The target is a GGDEF domain-containing protein from Thermosulfurimonas. Its binding site spans helices, strands and loops, and combines nonpolar side chains with several charged ones. The binder is a 63-residue minibinder that meets this site with two helices. All structures and binding outcomes here are computed from models of the complex, not measured.

Target sequence: MLKDPLTNFWNLRGLQRIFDHVIKKYIYSEDYLLLTFYVLLPGDKQFKPFINSILRACAHFLRGLFSPKDFFTRPQEKTFAIICVGRAIQEIQELIERLKGKSFPCRIGHHRLSIRYLVGGTNILGADSLPLVLERALSAAQKGTFIRV

Starting binder: MIEEKLEKLKKDFESIKRFYSRLFENMKKKGGSKEDVVDAFDIFADSMFNVLDNVVNFLEALQ

The predicted pose of the binder on its target:
């Protein structure tokens, strides 16, 4: 199973295959940037039954922000990772600045929620392993920044 | 407005075609395994379905 059944994004195994077979092995010369979005789920117990709806809403939000040529993945429960293809670092830094501190809407019955998230990103080096890139992008998300290595 | 969205769809389609043409050509050059080819095709198909979703959304917006 390479797809997350909740969102139809690539799961961690799918992300690993994209990283190994597309990026590292066959098309190294493209510029690839990894952005992470870490969803800040509401702590109120009344919304606990709706976590899956919130995660689906996040997936729809991300589809609207990026190109269909980008790779859309959800490697962990609250973590979305987007591999951006052929975009400049400066363009992605500006995107992160616009997105940090923002929320996306999610409608659940009579409730209208504003769901917050952390966003960050990093470039990908030829020597990177996927766990290293993911860890770096998640660290960047904690700061709302882009880590250039 | 409509012209801009159509141009973006054309660019996305051409960009995906160019990217995967290079991927498959590089796989032929390096002697990619059957498993690698299947993975590349699955990834390509997913990207094309995303483009098709955008085309459907564009057509629905014209109504």
């Amino acid at each position: 199973m390479l797809k997350d059944p909740l969102t139809n994004f690539w799961n961690l195994r799918g992300l690993q295959r994209i990283f190994d077979h597309v990026i590292k092995k066959y098309i190294y010369s493209e510029d690839y940037l990894l952005l992470t979005f870490y969803v800040l789920l509401p702590g109120d117990k009344q919304f606990k039954p709706f976590i899956n709806s919130i995660l689906r809403a996040c997936a729809h939000f991300l589809r609207g922000l990026f190109s269909p040529k980008d790779f859309f993945t959800r490697p962990q429960e609250k973590t979305f990772a987007i591999i951006c293809v052929g975009r400049a670092i400066q363009e992605i830094q500006e995107l992160i600045e616009r997105l940090k501190g923002k929320s996306f809407p999610c409608r659940i019955g009579h409730h209208r929620l504003s769901i917050r998230y952390l966003v960050g990103g990093t470039n990908i080096l030829g020597a990177d392993s996927l766990p290293l890139v993911l860890e770096r992008a998640l660290s960047a998300a904690q700061k709302g920044t882009f880590i250039r290595v | 407005m409509i012209e801009e969205k159509l141009e973006k769809l054309k660019k996305d389609f051409e960009s995906i075609k160019r990217f995967y043409s290079r991927l498959f050509e590089n796989m032929k050059k390096k002697g990619g395994s059957k498993e690698d080819v299947v993975d590349a095709f699955d990834i390509f198909a997913d990207s094309m379905f995303n483009v098709l979703d955008n085309v459907v959304n564009f057509l629905e917006a014209l109504q």

Initially, binder helix 1 lies against target residues including Y26, Y32, P68 and V85, while helix 2 reaches target K3, W10, R17 and R63. Each variant is made from, and compared with, the parent, meaning the best design so far. All mutations are in the binder.

## Variant 1: D12F

Binder D12, in helix 1, rests against target loop residue P68. With phenylalanine here, predicted affinity is lower, and the mutation is dropped. The ring still meets P68 but finds no new partner, while binder F19 loses contact with target E30, perhaps reflecting a small shift of the helix.

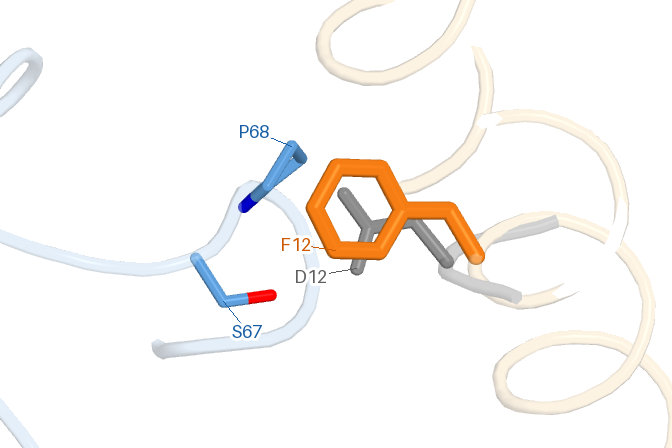
D12F beside target S67 and P68, with the old side chain gray, the new one orange and target residues blue. The close-ups each come from a single predicted structure, whose polar contacts are dashed; a bond that most other predictions lack is treated as absent in the text.

## Variant 2: L23F+M27E

In helix 1, L23 contacts target V22, Y26 and I27, and binder M27 also leans on Y26. The pair is predicted to diminish binding sharply and is discarded. No reliable binding arrangement emerges. Crowding by phenylalanine or a charge against the tyrosine ring could be responsible.

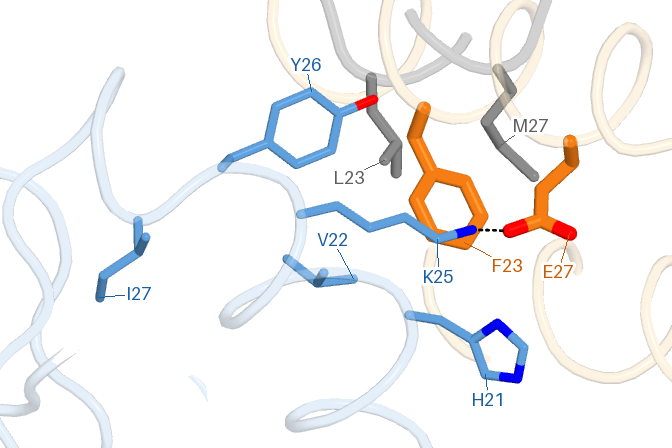
L23F+M27E with target H21, V22, K25, Y26 and I27.

## Variant 3: M27I

Binder M27, which lies against target Y26, now changes alone. Predicted affinity rises, and M27I enters the parent. Isoleucine keeps the same partner, so the contacts do not explain the gain, although a less flexible nonpolar side chain may settle against the ring more readily.

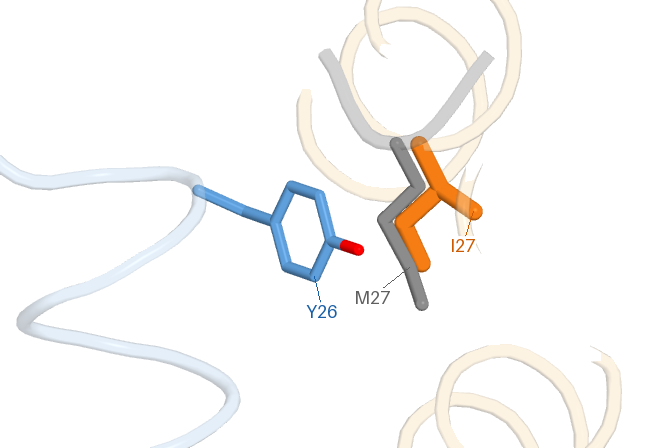
M27I next to target Y26.

## Variant 4: N54D

Binder N54, in helix 2, only grazes target P68. Aspartate leaves predicted affinity about the same and is not adopted. It is just as marginal to the interface, and its charge appears to find no partner.

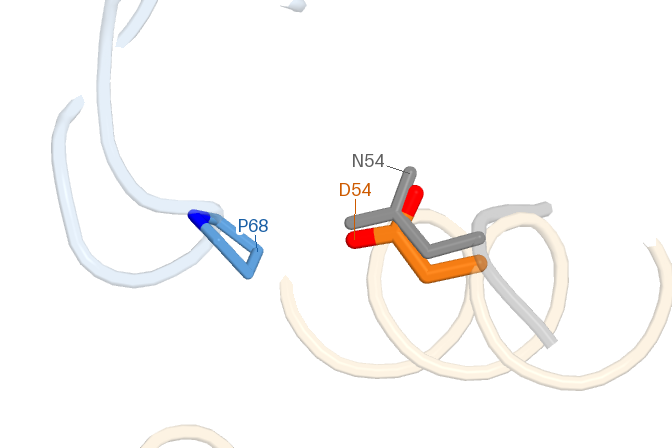
N54D near target P68.

## Variant 5: R22S+N26H+S47E

Binder R22 touches target I27, hydrogen-bonds to S29 and forms a salt bridge with E30. Binder N26 rests on target Y26 and bonds to its backbone, while binder S47 brushes target P68. The combination is computed to be strongly unfavorable, so the parent stays. The binder cannot be placed with confidence; losing the polar links of helix 1 is one possible cause.

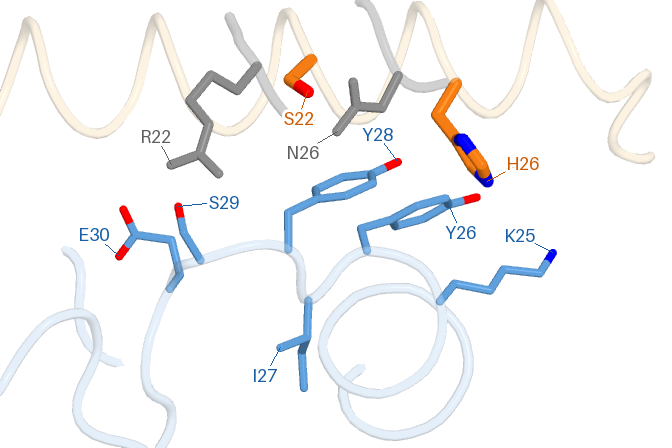
R22S and N26H with the target stretch from K25 to E30.

## Variant 6: F19H

Binder F19, in helix 1, nestles among target I27, E30, Y32, K69, F71 and V85. Predicted affinity falls steeply with histidine, and F19 is retained. Histidine hydrogen-bonds to target Y32 but packs only against Y32 and V85, and binder R22 loses its bonds to target S29 and E30. A polar ring probably suits this largely hydrophobic patch poorly.

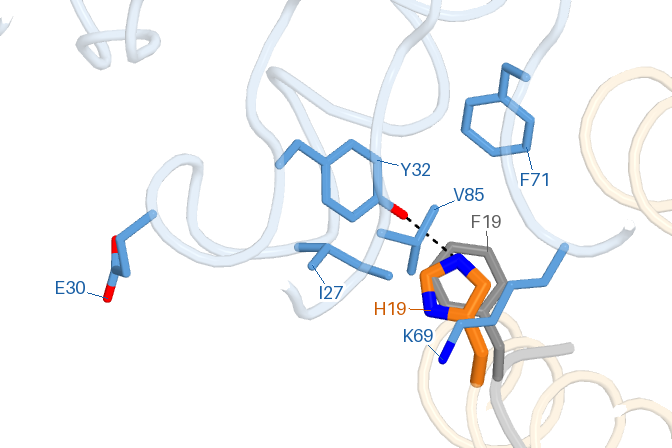
F19H among target residues including Y32, F71 and V85.

## Variant 7: N26T+D46E

Binder N26 bonds to the backbone of target Y26. In helix 2, D46 pairs with target K3 and both touches and hydrogen-bonds to W10. The modelled interface deteriorates, and neither mutation is kept. Threonine still touches Y26 but lacks the backbone bond, while glutamate bridges target K3 and R63 and leaves W10. Binder R22 also loses its polar links. Together, these losses seem to outweigh the new contacts.

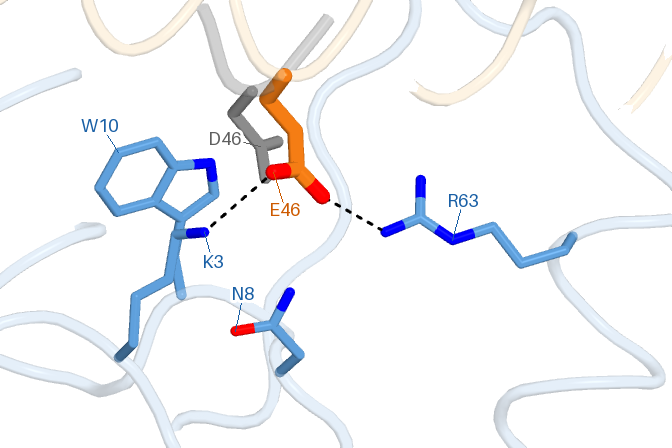
D46E with target K3, N8, W10 and R63.

## Variant 8: S47A

Binder S47, in helix 2, makes only glancing contact with target P68. Alanine is computed to be roughly neutral, and the parent stands. The contact remains faint, suggesting that the hydroxyl contributes little in this parent.

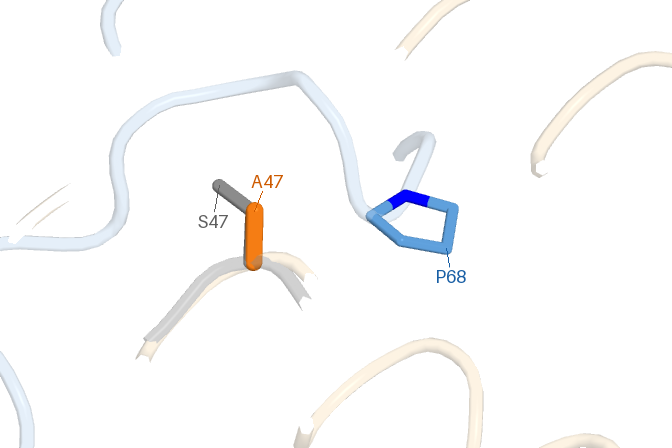
S47A beside target P68.

## Variant 9: F19E+D46E

Binder F19 covers the patch around target Y32, F71 and V85, and binder D46 engages target K3 and W10. With glutamate at both positions, predicted affinity is much lower, and the pair is rejected. The model yields no dependable complex. Burying a charge at position 19 is a likely cause, consistent with F19H, though D46E may contribute.

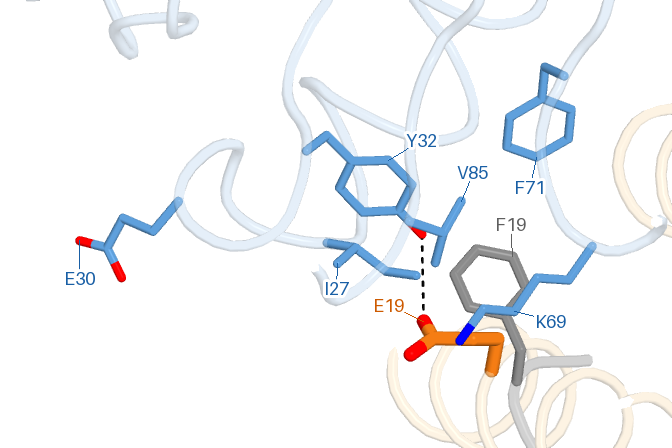
F19E among target residues including E30, Y32, F71 and V85.

## Variant 10: E35S+I43L

In helix 2, E35 forms a salt bridge with target R17, and I43 sits against target W10, I18 and F71. The pair is predicted to boost binding and is carried forward. Serine gives up the bridge, while leucine keeps the same nonpolar partners. Binder S47 gains a hydrogen bond to the target P68 backbone, although bonds to target H21 and W10 disappear. Leucine may seat the helix better, but neither mutation is tested alone.

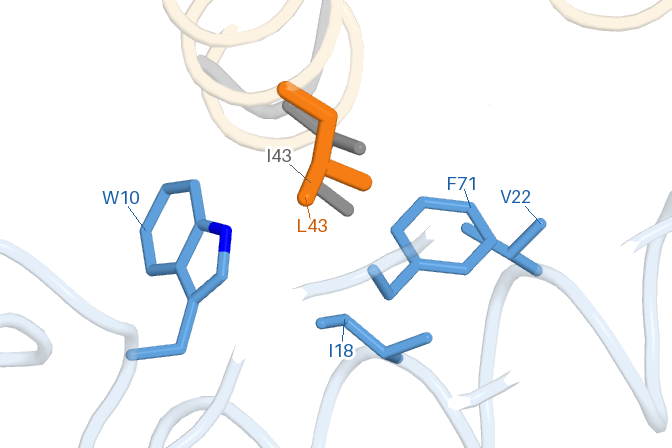
I43L with target W10, I18, V22 and F71.

## Variant 11: N50K

Binder N50, in helix 2, hydrogen-bonds to target R63 and lies against R63 and P68. The modelled interface improves, and N50K joins the parent. Lysine also reaches target F72, binder D53 forms a salt bridge with target R63, and binder D46 regains its bond to target W10. The long hydrocarbon portion of lysine probably supplies useful packing.

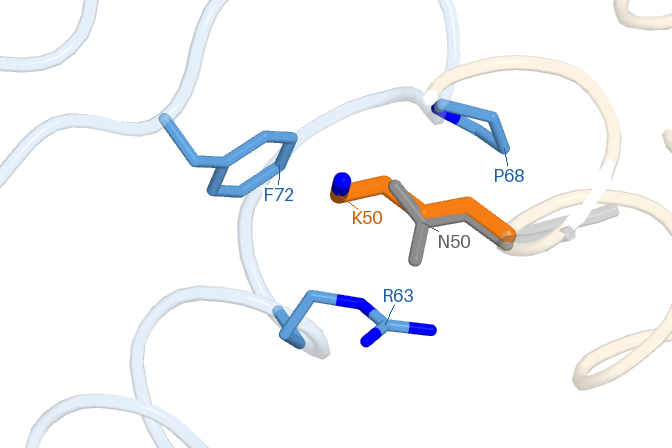
N50K with target R63, P68 and F72.

## Variant 12: D39M+D42E+N54D

Along helix 2, D39 forms a salt bridge with target R17, D42 skims target W10, and N54 lightly touches target R63 and P68. Predicted affinity is higher, and this variant becomes the parent. Methionine spreads across target W10, R17, I18, H21 and V22, binder D54 pairs with target R63, and binder E42 remains peripheral. The added nonpolar packing is a plausible reason. N54D was neutral in an earlier parent but formed no salt bridge there, so the credit remains unresolved.

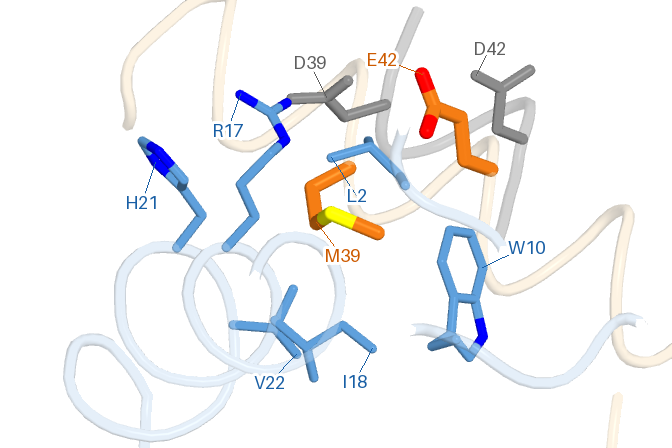
D39M and D42E with target L2, W10, R17, I18, H21 and V22.

## Variant 13: D36W+L43A+D46F

In helix 2, D36 bonds to target H21, K25 and Y26, L43 contacts target W10, I18, V22 and F71, and D46 holds target K3 and W10. The modelled interface deteriorates severely, and the parent is retained. No trustworthy placement is found, probably because bulky rings replace charge-paired acids while alanine leaves a hydrophobic gap.

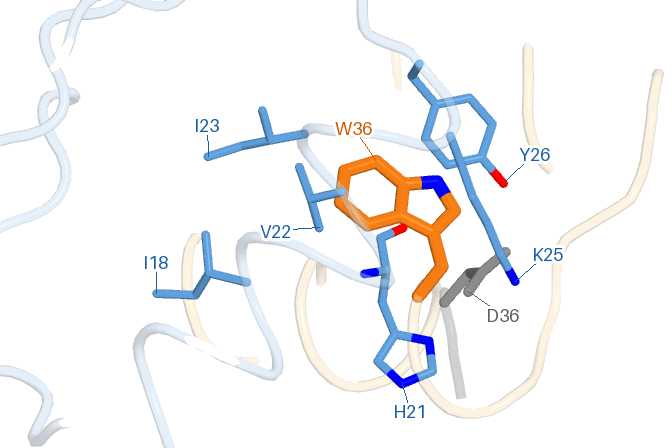
D36W, overlaid on the parent's pose, with target residues including H21, K25 and Y26.

## Variant 14: V38D

Binder V38, in helix 2, has no consistent partner on the target. Predicted affinity holds about level, and valine stays. Aspartate makes no lasting contact either, which likely explains the tolerance.

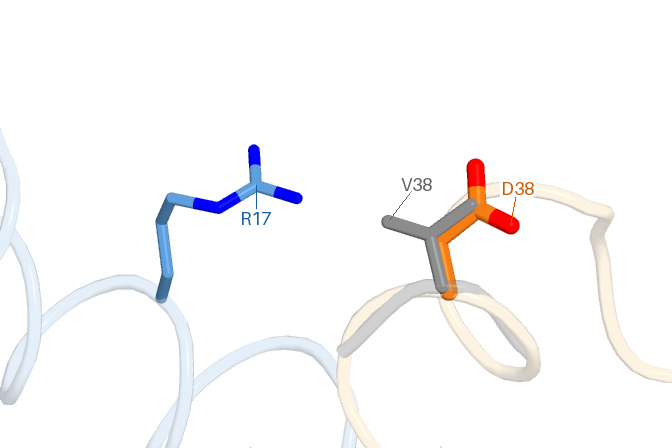
V38D shown with target R17.

## Variant 15: F19I

Binder F19 now touches target E30, Y32, K69, F71 and V85. Isoleucine is predicted to leave binding essentially unchanged and is not adopted. It keeps E30, K69 and V85; meanwhile binder D12 gains a hydrogen bond to target S67, and binder S15 loses one to target K69. Set beside the histidine and glutamate variants, this suggests that hydrophobicity matters more here than a ring.

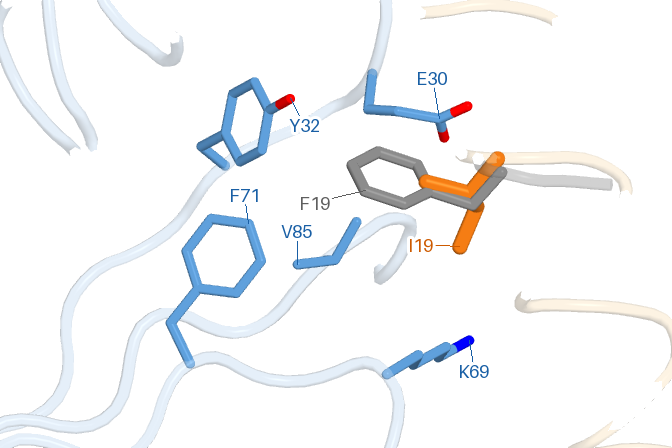
F19I with target E30, Y32, K69, F71 and V85.

## Variant 16: S35E

Binder S35, which scarcely reaches target R17 and H21, reverts to glutamate. The change is computed to be about neutral, so serine remains. Glutamate rests on H21 without restoring the R17 salt bridge. This tolerance hints that I43L drove the earlier gain, although the background has since changed.

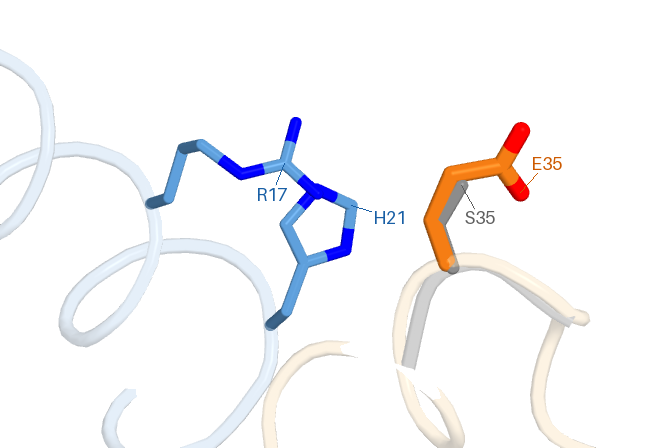
S35E near target R17 and H21.

## Variant 17: S15G

Binder S15, in helix 1, hydrogen-bonds to target K69. Predicted affinity hardly moves with glycine, and the parent stands. Only a faint contact with K69 remains, so the bond appears dispensable.

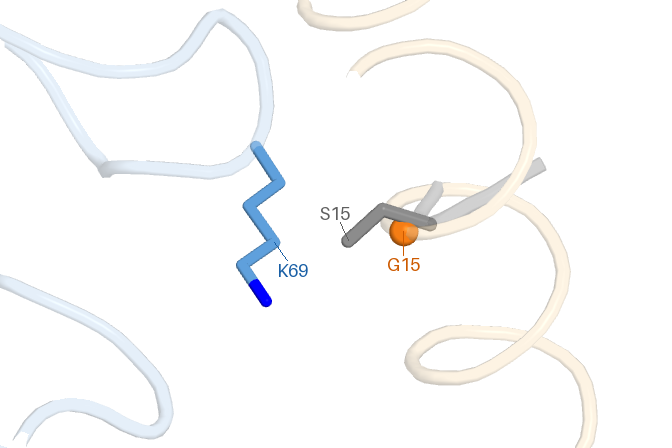
S15G beside target K69.

## Variant 18: Y20A+N26A+S35E

Binder Y20 grazes target F71, binder N26 hydrogen-bonds to target S29, and binder S35 brushes target R17 and H21. The modelled interface is about as favorable as before, and the mutations are not kept. Binder A20 has no stable contact, while A26 meets target Y26 and E35 meets target H21. The lost interactions may be minor or offset by this packing.

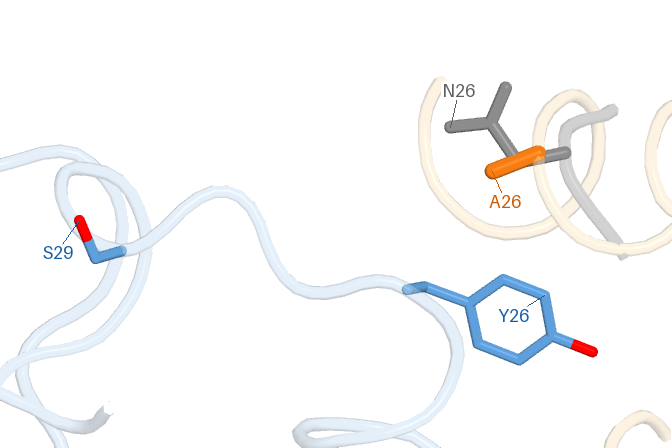
N26A with target Y26 and S29.

## Final design and target preferences

The best design is variant 12, which carries M27I+E35S+D39M+D42E+I43L+N50K+N54D. Its predicted affinity is much higher than that of the starting binder, and its interface is modelled with confidence.

Final binder: MIEEKLEKLKKDFESIKRFYSRLFENIKKKGGSKSDVVMAFELFADSMFKVLDDVVNFLEALQ

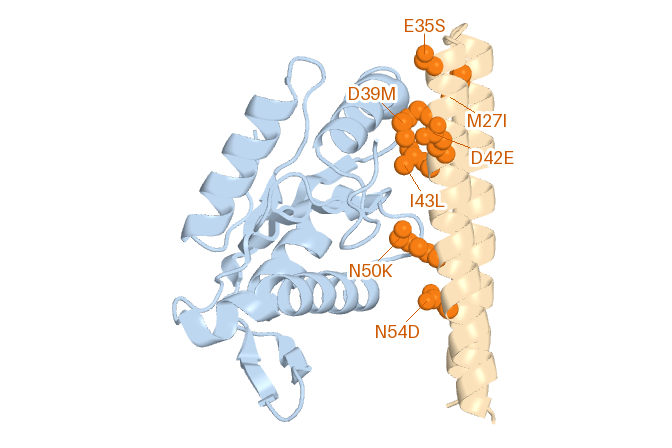
The final complex, with the target pale blue, the binder pale orange and side chains that differ from the start as orange spheres.

The predictions favor hydrophobic side chains on both binder helices. On helix 1, these are phenylalanine or isoleucine at 19 near target V85, leucine at 23 against target V22 and Y26, and isoleucine at 27 against Y26. On helix 2, methionine at 39 and leucine at 43 cover the surface around target W10, I18 and V22, while lysine at 50 extends to target P68 and F72. Aspartates at binder 36, 46 and 54 complement target K25, K3 and R63, respectively, though many of these preferences rest on combined mutations.

Binder positions 15, 35 and 38 appear tolerant. The predictions disfavor polar or charged residues at 19, phenylalanine at 12, and combinations that put large rings at 23, 36 or 46, shrink 43, or remove the polar links of 22 and 26 together.